The starting design was a 73-residue minibinder in which a loop joined two helices, and it had no reliably predicted position on its target, a bacterial anaerobic sulfatase-maturating enzyme. Every structure and binding outcome described here was computed, not measured.

Target sequence: MTGCPANLPLTHAPGQQHDTPFQAVVVEAHHCHQPQAFYAQLRQQGLTAIHFIPQLAAGDAALWGEFLCAVFHRWVREDIGRINILLFSETLSAWCGETLTQPGAPAANSACYGCPWLRLCRCGEQEDPLCAGYRQFYDFSGPYMRVMRDLRRQQRPPEALMPLLR

Starting design: MKEFIEAIEELIKSTLLFILKLKLNIKAVENGTDGAPDPDPNPLAGTIALFADIFKNKKRNVIEAYKKARRGE

Folding the sequences together gives this model.
Amino acid sequence: MTGCPANLPLTHAPGQQHDTPFQAVVVEAHHCHQPQAFYAQLRQQGLTAIHFIPQLAAGDAALWGEFLCAVFHRWVREDIGRINILLFSETLSAWCGETLTQPGAPAANSACYGCPWLRLCRCGEQEDPLCAGYRQFYDFSGPYMRVMRDLRRQQRPPEALMPLLR
Amino acid sequence: MKEFIEAIEELIKSTLLFILKLKLNIKAVENGTDGAPDPDPNPLAGTIALFADIFKNKKRNVIEAYKKARRGE
Repeated sequence: MTGCPANLPLTHAPGQQHDTPFQAVVVEAHHCHQPQAFYAQLRQQGLTAIHFIPQLAAGDAALWGEFLCAVFHRWVREDIGRINILLFSETLSAWCGETLTQPGAPAANSACYGCPWLRLCRCGEQEDPLCAGYRQFYDFSGPYMRVMRDLRRQQRPPEALMPLLR
Repeated sequence: MKEFIEAIEELIKSTLLFILKLKLNIKAVENGTDGAPDPDPNPLAGTIALFADIFKNKKRNVIEAYKKARRGE
């Protein structure tokens, strides 16, 4: 596990007022090859707060991105407000401007220098072997996150997006 | 038959909402309406991709409602 917060287990410090503690779920390469089945299994277990922890090699960044996009694809249609997936909640919080600290400017010779997703990324100036996967997820989820952010600005629940996608 | 008409109405409403949303998203990008920068570097392309997703689903719903009506409704 590198220094990227998205890859780390949650600390005991509350993101304040969590109604349900997050269940840490280790994601390996074989899970990423069948993401819909794996997510369906987690849903059937009744999990309502999930923190995915990737246990993947650096060469598996594309596989990680595909896993996240596949899970998000179903989640955004069926599970907003029913299942809290930490990465998705943190991403929406960043879209809403609720992340309070902007990262410093990354070094000009790092992959983070020109990254369009730096403001969403919790890793900041530290390149992570799975960054290509996270970038794929940010790109894929962006249009949906924008609608959810706009709904929250209108004081409406983000769940209102789901009927549009059915 | 009622289900089919309802599916068509949903497709029409979704299309009209998309057109309105597209106009509002373009204006928001130009004006920076909330003061915080938009994290998406290409918000127009994202809006179009979202509409394609919505349209695909509503079109599927119309097709399925038509098949159901033909079978016995």

Each mutant was made from, and compared with, the best design up to that point, called the parent. The first substitution was D to E at position 38, in the binder's loop, where no contacts could be assigned. Computed binding was essentially unchanged. The longer acidic side chain left the placement just as uncertain, and the starting design remained the parent.

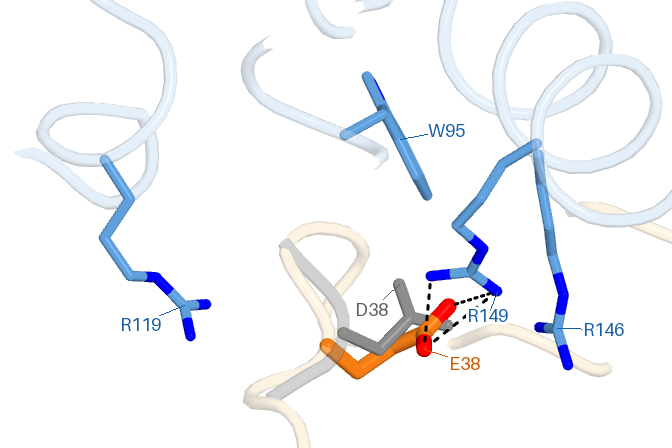
D to E at position 38, with the old side chain in gray, the new one in orange and target residues W95, R119, R146 and R149 in blue. These views use one predicted model apiece and draw its polar contacts as dashes; the discussion ignores those that don't recur across predictions.

Two loop prolines, neither with a defined partner, were replaced together: P to D at position 37 and P to F at position 41. The mutant was expected to be a weaker binder and was dropped. It also lacked a reliable placement, so contacts could not explain the decline.

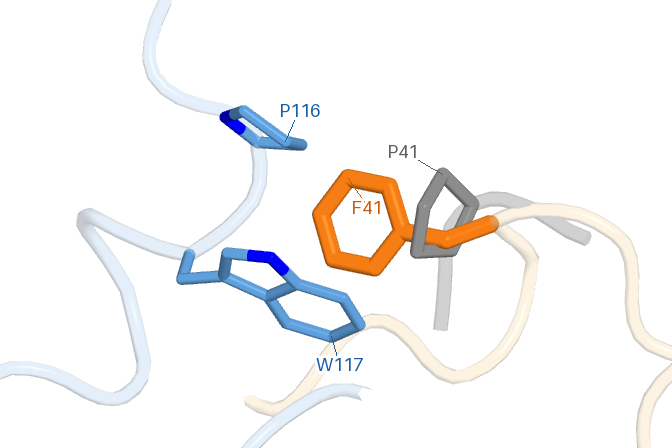
P to F at position 41, with target P116 and W117.

P to V at position 41 was paired with N to E at position 61, in helix 2, again with no prior contacts to go on. Computed binding went down, and neither substitution was kept. The placement stayed uncertain. Both mutants lacking P41 may have had a floppier loop, but neither isolated that change.

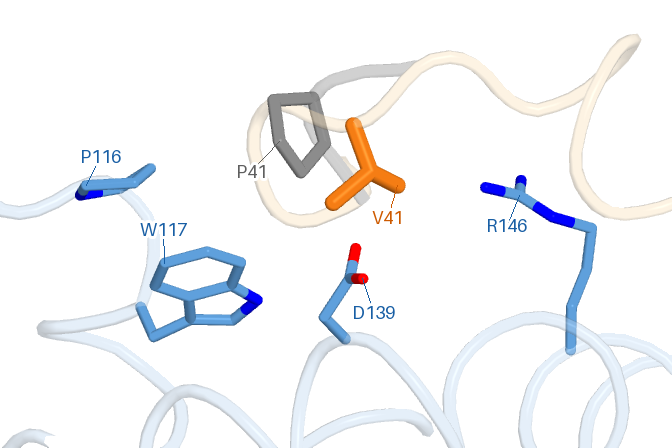
P to V at position 41, with target P116, W117, D139 and R146.

In helix 1, K to I at position 21 and N to Q at position 25 replaced two more residues without assignable contacts. Computed binding rose sharply, and this mutant became the parent. The binder now had a defined position, with Q25 lying against target R146 and hydrogen bonding to target D150, which I21 grazed. Glutamine's extra reach may have allowed that bond, and isoleucine may have suited the partly nonpolar target helix better than lysine, but the two effects could not be separated.

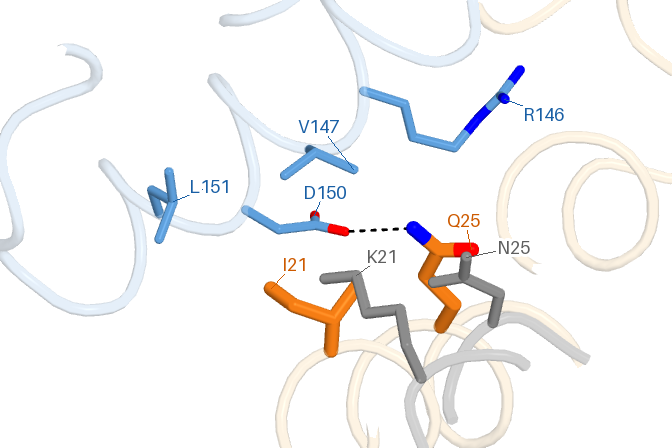
K to I at position 21 and N to Q at position 25, with target R146, V147, D150 and L151.

L to I at position 20 altered a helix 1 residue that only brushed target Q154 and R156. Computed binding held level, and the parent was retained. I20 rested against Q154, and binder L17 gained contact with R156, suggesting that this edge of the site accepted either isomer.

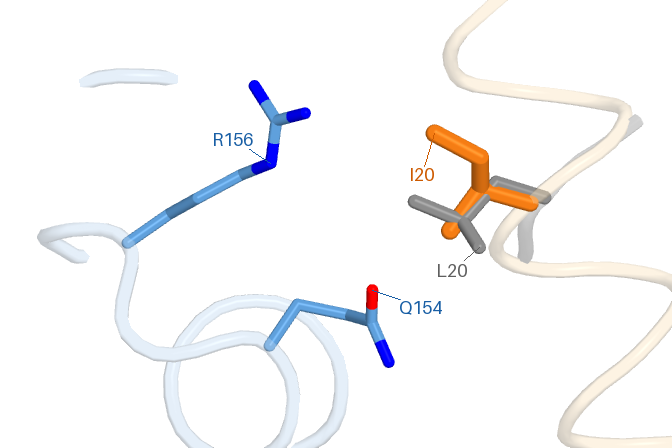
L to I at position 20, with target Q154 and R156.

The next mutant combined A to G at position 36 with D to S at position 38. Both original loop residues touched target W95, and D38 formed salt bridges with target R146 and R149. The mutant was expected to bind about as well as the parent and was not adopted. G36 made only glancing contacts, while S38 hydrogen bonded to the backbone of target P116 and lay against P116 and W117. Binder P37 shifted from target R119 to W117, and binder P39 lost contact with P116 and W117. The rearranged loop apparently recovered about as much as it gave up.

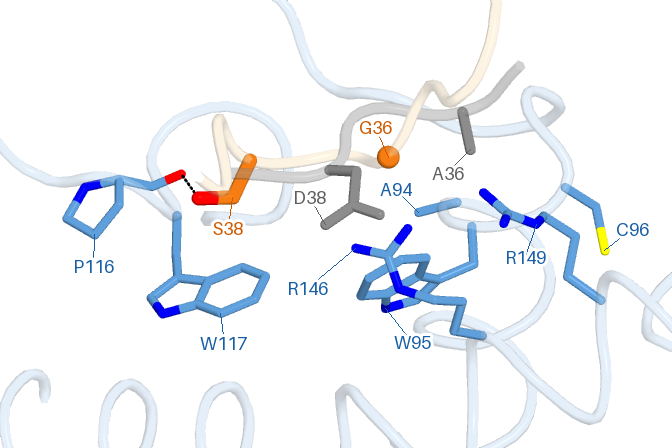
A to G at position 36 and D to S at position 38, with target W95, P116, W117, R146 and R149.

S to Y at position 14 was tested with P to D at position 43. In the parent, S14 in helix 1 just reached target L164, and P43 in helix 2 sat against target R146. Computed binding fell steeply, and the pair was discarded. Y14 packed against L164 and some contacts formed elsewhere, but D43 scarcely met R146, and binder Q25 no longer packed against that arginine. Losing the proline may have unsettled helix 2, or the tyrosine may have been too bulky.

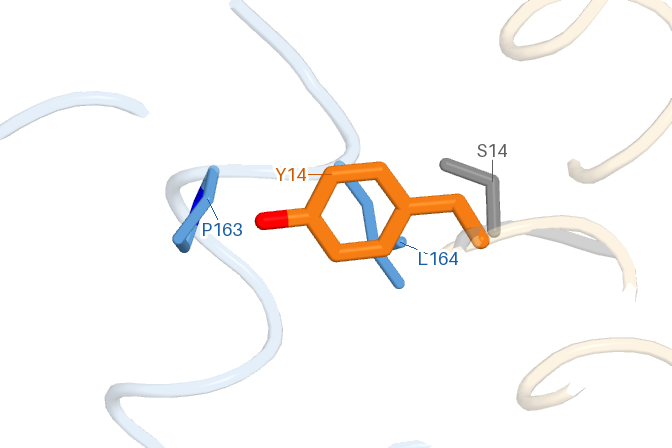
S to Y at position 14, with target P163 and L164.

A to V at position 36 enlarged a loop residue that rested on target W95. There was no appreciable change in computed binding, so alanine stayed. The valine contacted target L120 instead, and binder Q25 lost its packing with target R146. One nonpolar contact seems to have stood in for another.

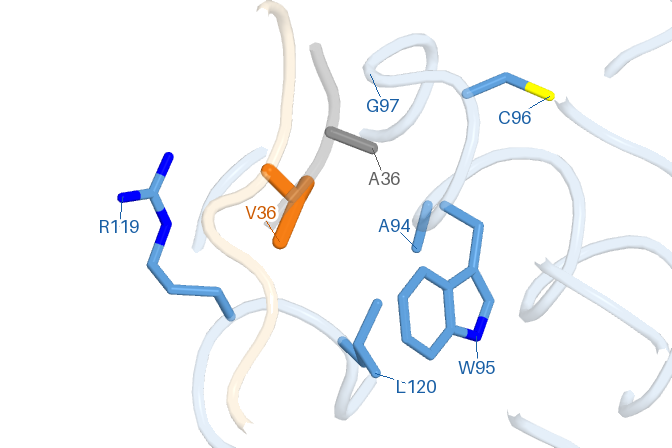
A to V at position 36, with target A94, W95, R119 and L120.

E to D at position 10 was combined with L to I at position 50. E10, in helix 1, had no lasting contact with the target, whereas L50, in helix 2, lay on target P143 and Y144. This mutant was expected to be a stronger binder, and both substitutions were carried forward. D10 still had no steady partner, and I50 kept those of the leucine. Elsewhere, binder L17, F18 and I21 gained packing with target R156, V147 and L151, respectively, while binder F51 left target L164. Closer seating of helix 1 could explain the gain, although it could not be assigned to either substitution.

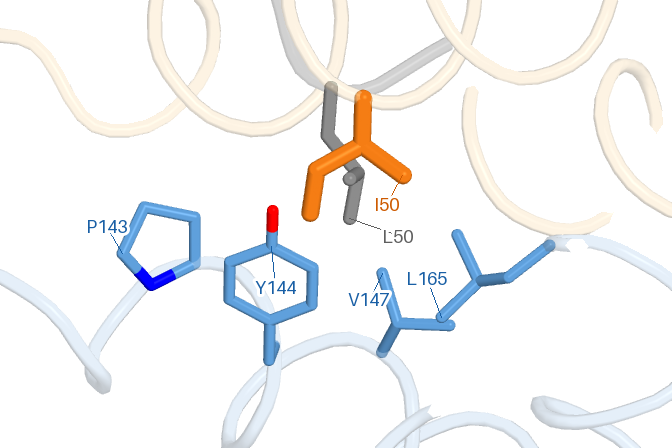
L to I at position 50, with target P143, Y144, V147 and L165.

F to M at position 18 replaced the helix 1 aromatic ring that now touched target V147. Computed binding went up, making this mutant the parent. M18 had no persistent target contact, but binder F51 took over the packing against V147, and binder N57 lost a hydrogen bond to the backbone of target L165. The slimmer, more flexible methionine may have helped indirectly by making room for F51.

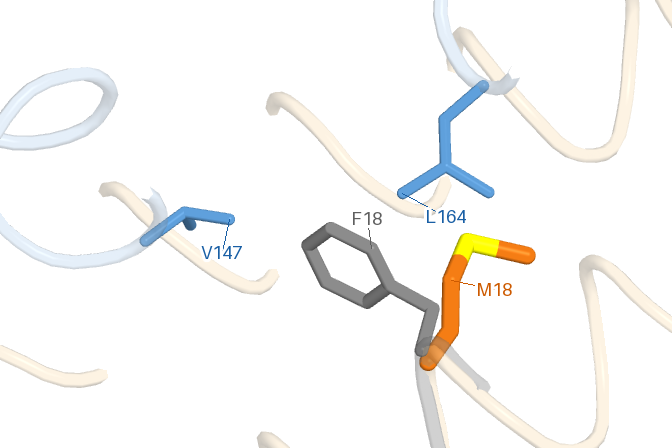
F to M at position 18, with target V147 and L164.

I to V at position 54 shortened a helix 2 side chain nestled against target L164 and L165. The mutant was expected to be neither a stronger nor a weaker binder, and isoleucine was retained. Valine reached both leucines, and binder M18 replaced L17 against L164, so this hydrophobic patch probably remained adequately covered.

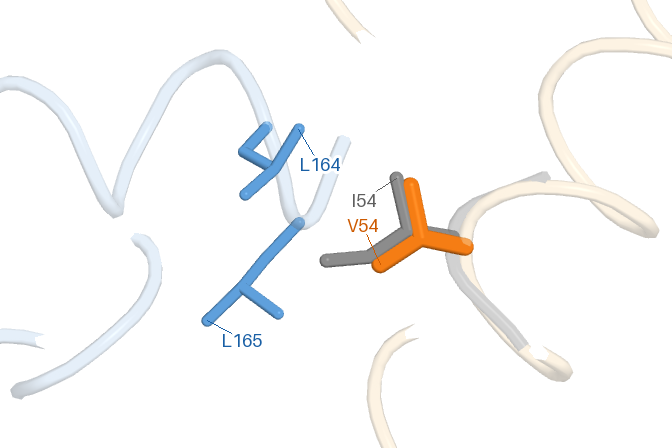
I to V at position 54, with target L164 and L165.

K to E at position 58 reversed a charge in helix 2. The lysine had hydrogen bonded to the backbone of target P163 and R166 while lying along L164. Computed binding dropped, and the parent stood. E58 made neither bond and only skimmed L164. The likely reason was that lysine can donate hydrogen bonds to backbone carbonyls, whereas a charged glutamate cannot.

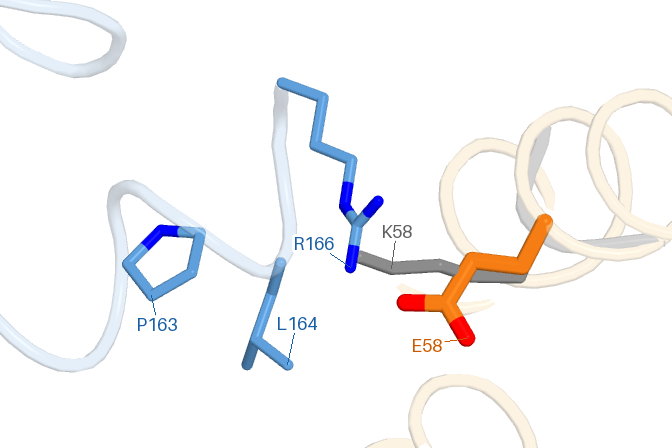
K to E at position 58, with target P163, L164 and R166.

D to N at position 34 was made together with T to I at position 47. In the loop, D34 formed salt bridges with target R146 and R149 and backbone hydrogen bonds with R149 and R153. T47, in helix 2, lightly touched target P143, R146 and V147. The mutant was expected to be a much weaker binder and was set aside. N34 kept only the backbone bond to R149, I47 settled against V147, and binder A36 lost a backbone hydrogen bond to target R119. Removing a negative charge from the arginine cluster was a plausible cause, though the larger residue at position 47 may have contributed.

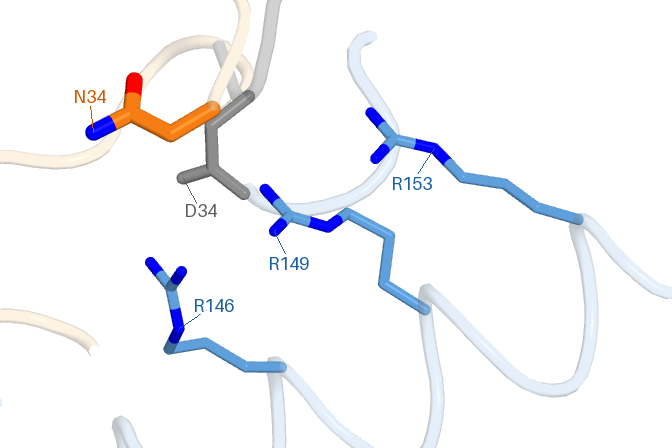
D to N at position 34, with target R146, R149 and R153.

Another mutant carried D to Y at position 38 and I to L at position 50. In this parent, D38 touched target W95 and W117 and formed a salt bridge with R146, while I50 lay on target P143 and Y144. Computed binding stayed about the same, and the parent was kept. Y38 gave up the salt bridge but contacted both tryptophans and target L120, and L50 had the same partners as I50. Added nonpolar contact may have offset the lost charge pair, although opposing effects of the two substitutions were also possible.

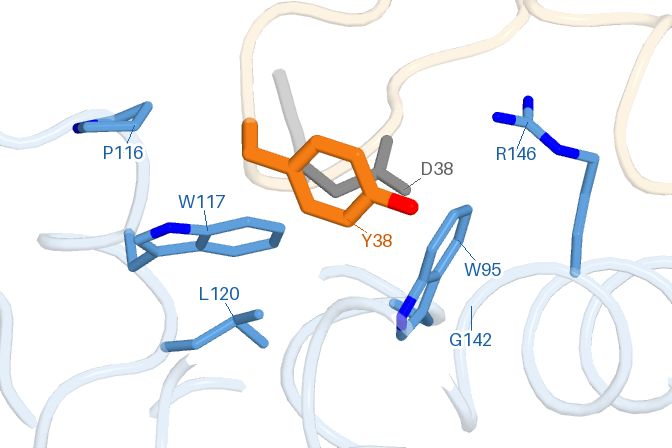
D to Y at position 38, with target W95, W117, L120 and R146.

L to E at position 24 was paired with D to P at position 34. L24, in helix 1, leaned on target Q154, and D34 engaged target R146, R149 and R153. Computed binding went down by a wide margin, and neither substitution was retained. E24 still met Q154, but P34 held no steady contact, and the backbone bond from binder A36 to target R119 was again lost. A new salt bridge from binder D40 to R146 did not appear to compensate. Proline lacks both the charge and the backbone NH of aspartate, which probably mattered, though a cost from E24 could not be excluded.

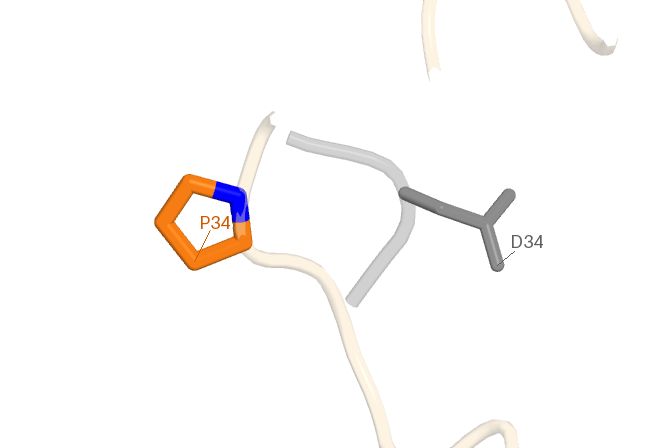
D to P at position 34, with the parent overlaid on the mutant's pose and no target residue near enough to draw.

I to L at position 54 and K to Q at position 58 changed two helix 2 residues. I54 had contacted target L164 and L165, and K58 had touched L164 and bonded to the backbone of target P163 and R166. The result was expected to be a far weaker binder and did not replace the parent. L54 reached only L164, and Q58 kept only the bond to P163, although binder N57 gained contacts with L165 and R166. Both substitutions thinned the contacts with the target's C-terminal end, and they may have shared responsibility for the loss.

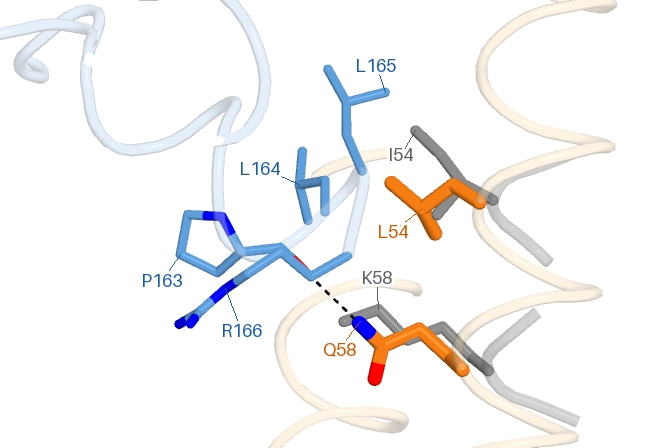
I to L at position 54 and K to Q at position 58, with target P163, L164, L165 and R166.

The best design overall carried E to D at position 10, F to M at position 18, K to I at position 21, N to Q at position 25 and L to I at position 50. It had a confidently predicted interface and was expected to be a much stronger binder than the starting design.

Final design: MKEFIEAIEDLIKSTLLMILILKLQIKAVENGTDGAPDPDPNPLAGTIAIFADIFKNKKRNVIEAYKKARRGE

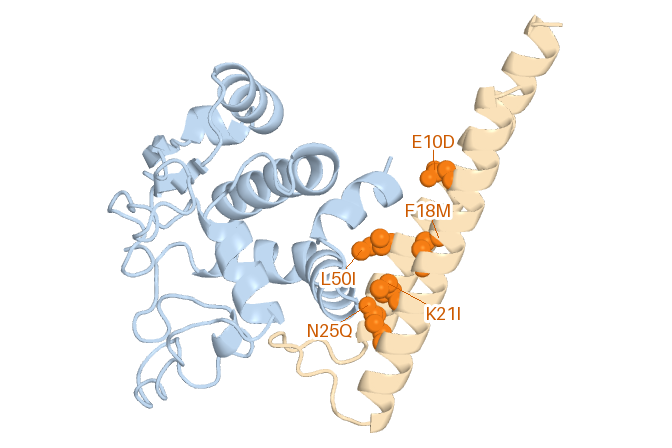
The final complex, with the target in pale blue, the binder in pale orange and the side chains that differ from the start as orange spheres.

Taken together, the predictions favored a binder that engaged this target with both helices and the loop. On helix 1, they favored nonpolar I21 against target D150 and L151 together with Q25 hydrogen bonding to D150, flanked by the packing of L17 and L24. Methionine was preferred to phenylalanine at position 18. In the loop, they favored acidic D34 facing target R146, R149 and R153, with binder residues 36 to 39 covering the surface around target W95 and W117. Positions 36 and 38 tolerated several side chains. On helix 2, they favored hydrophobic I50 and F51 over target P143, Y144 and V147, a beta-branched isoleucine or valine at position 54 against target L164 and L165, and a long hydrogen bond donor, K58, reaching the target backbone.

The predictions argued against an acid at position 58. On the less direct evidence of paired substitutions, they also disfavored removing the charge at position 34, replacing the prolines at positions 37, 41 and 43, and combining leucine at position 54 with glutamine at position 58.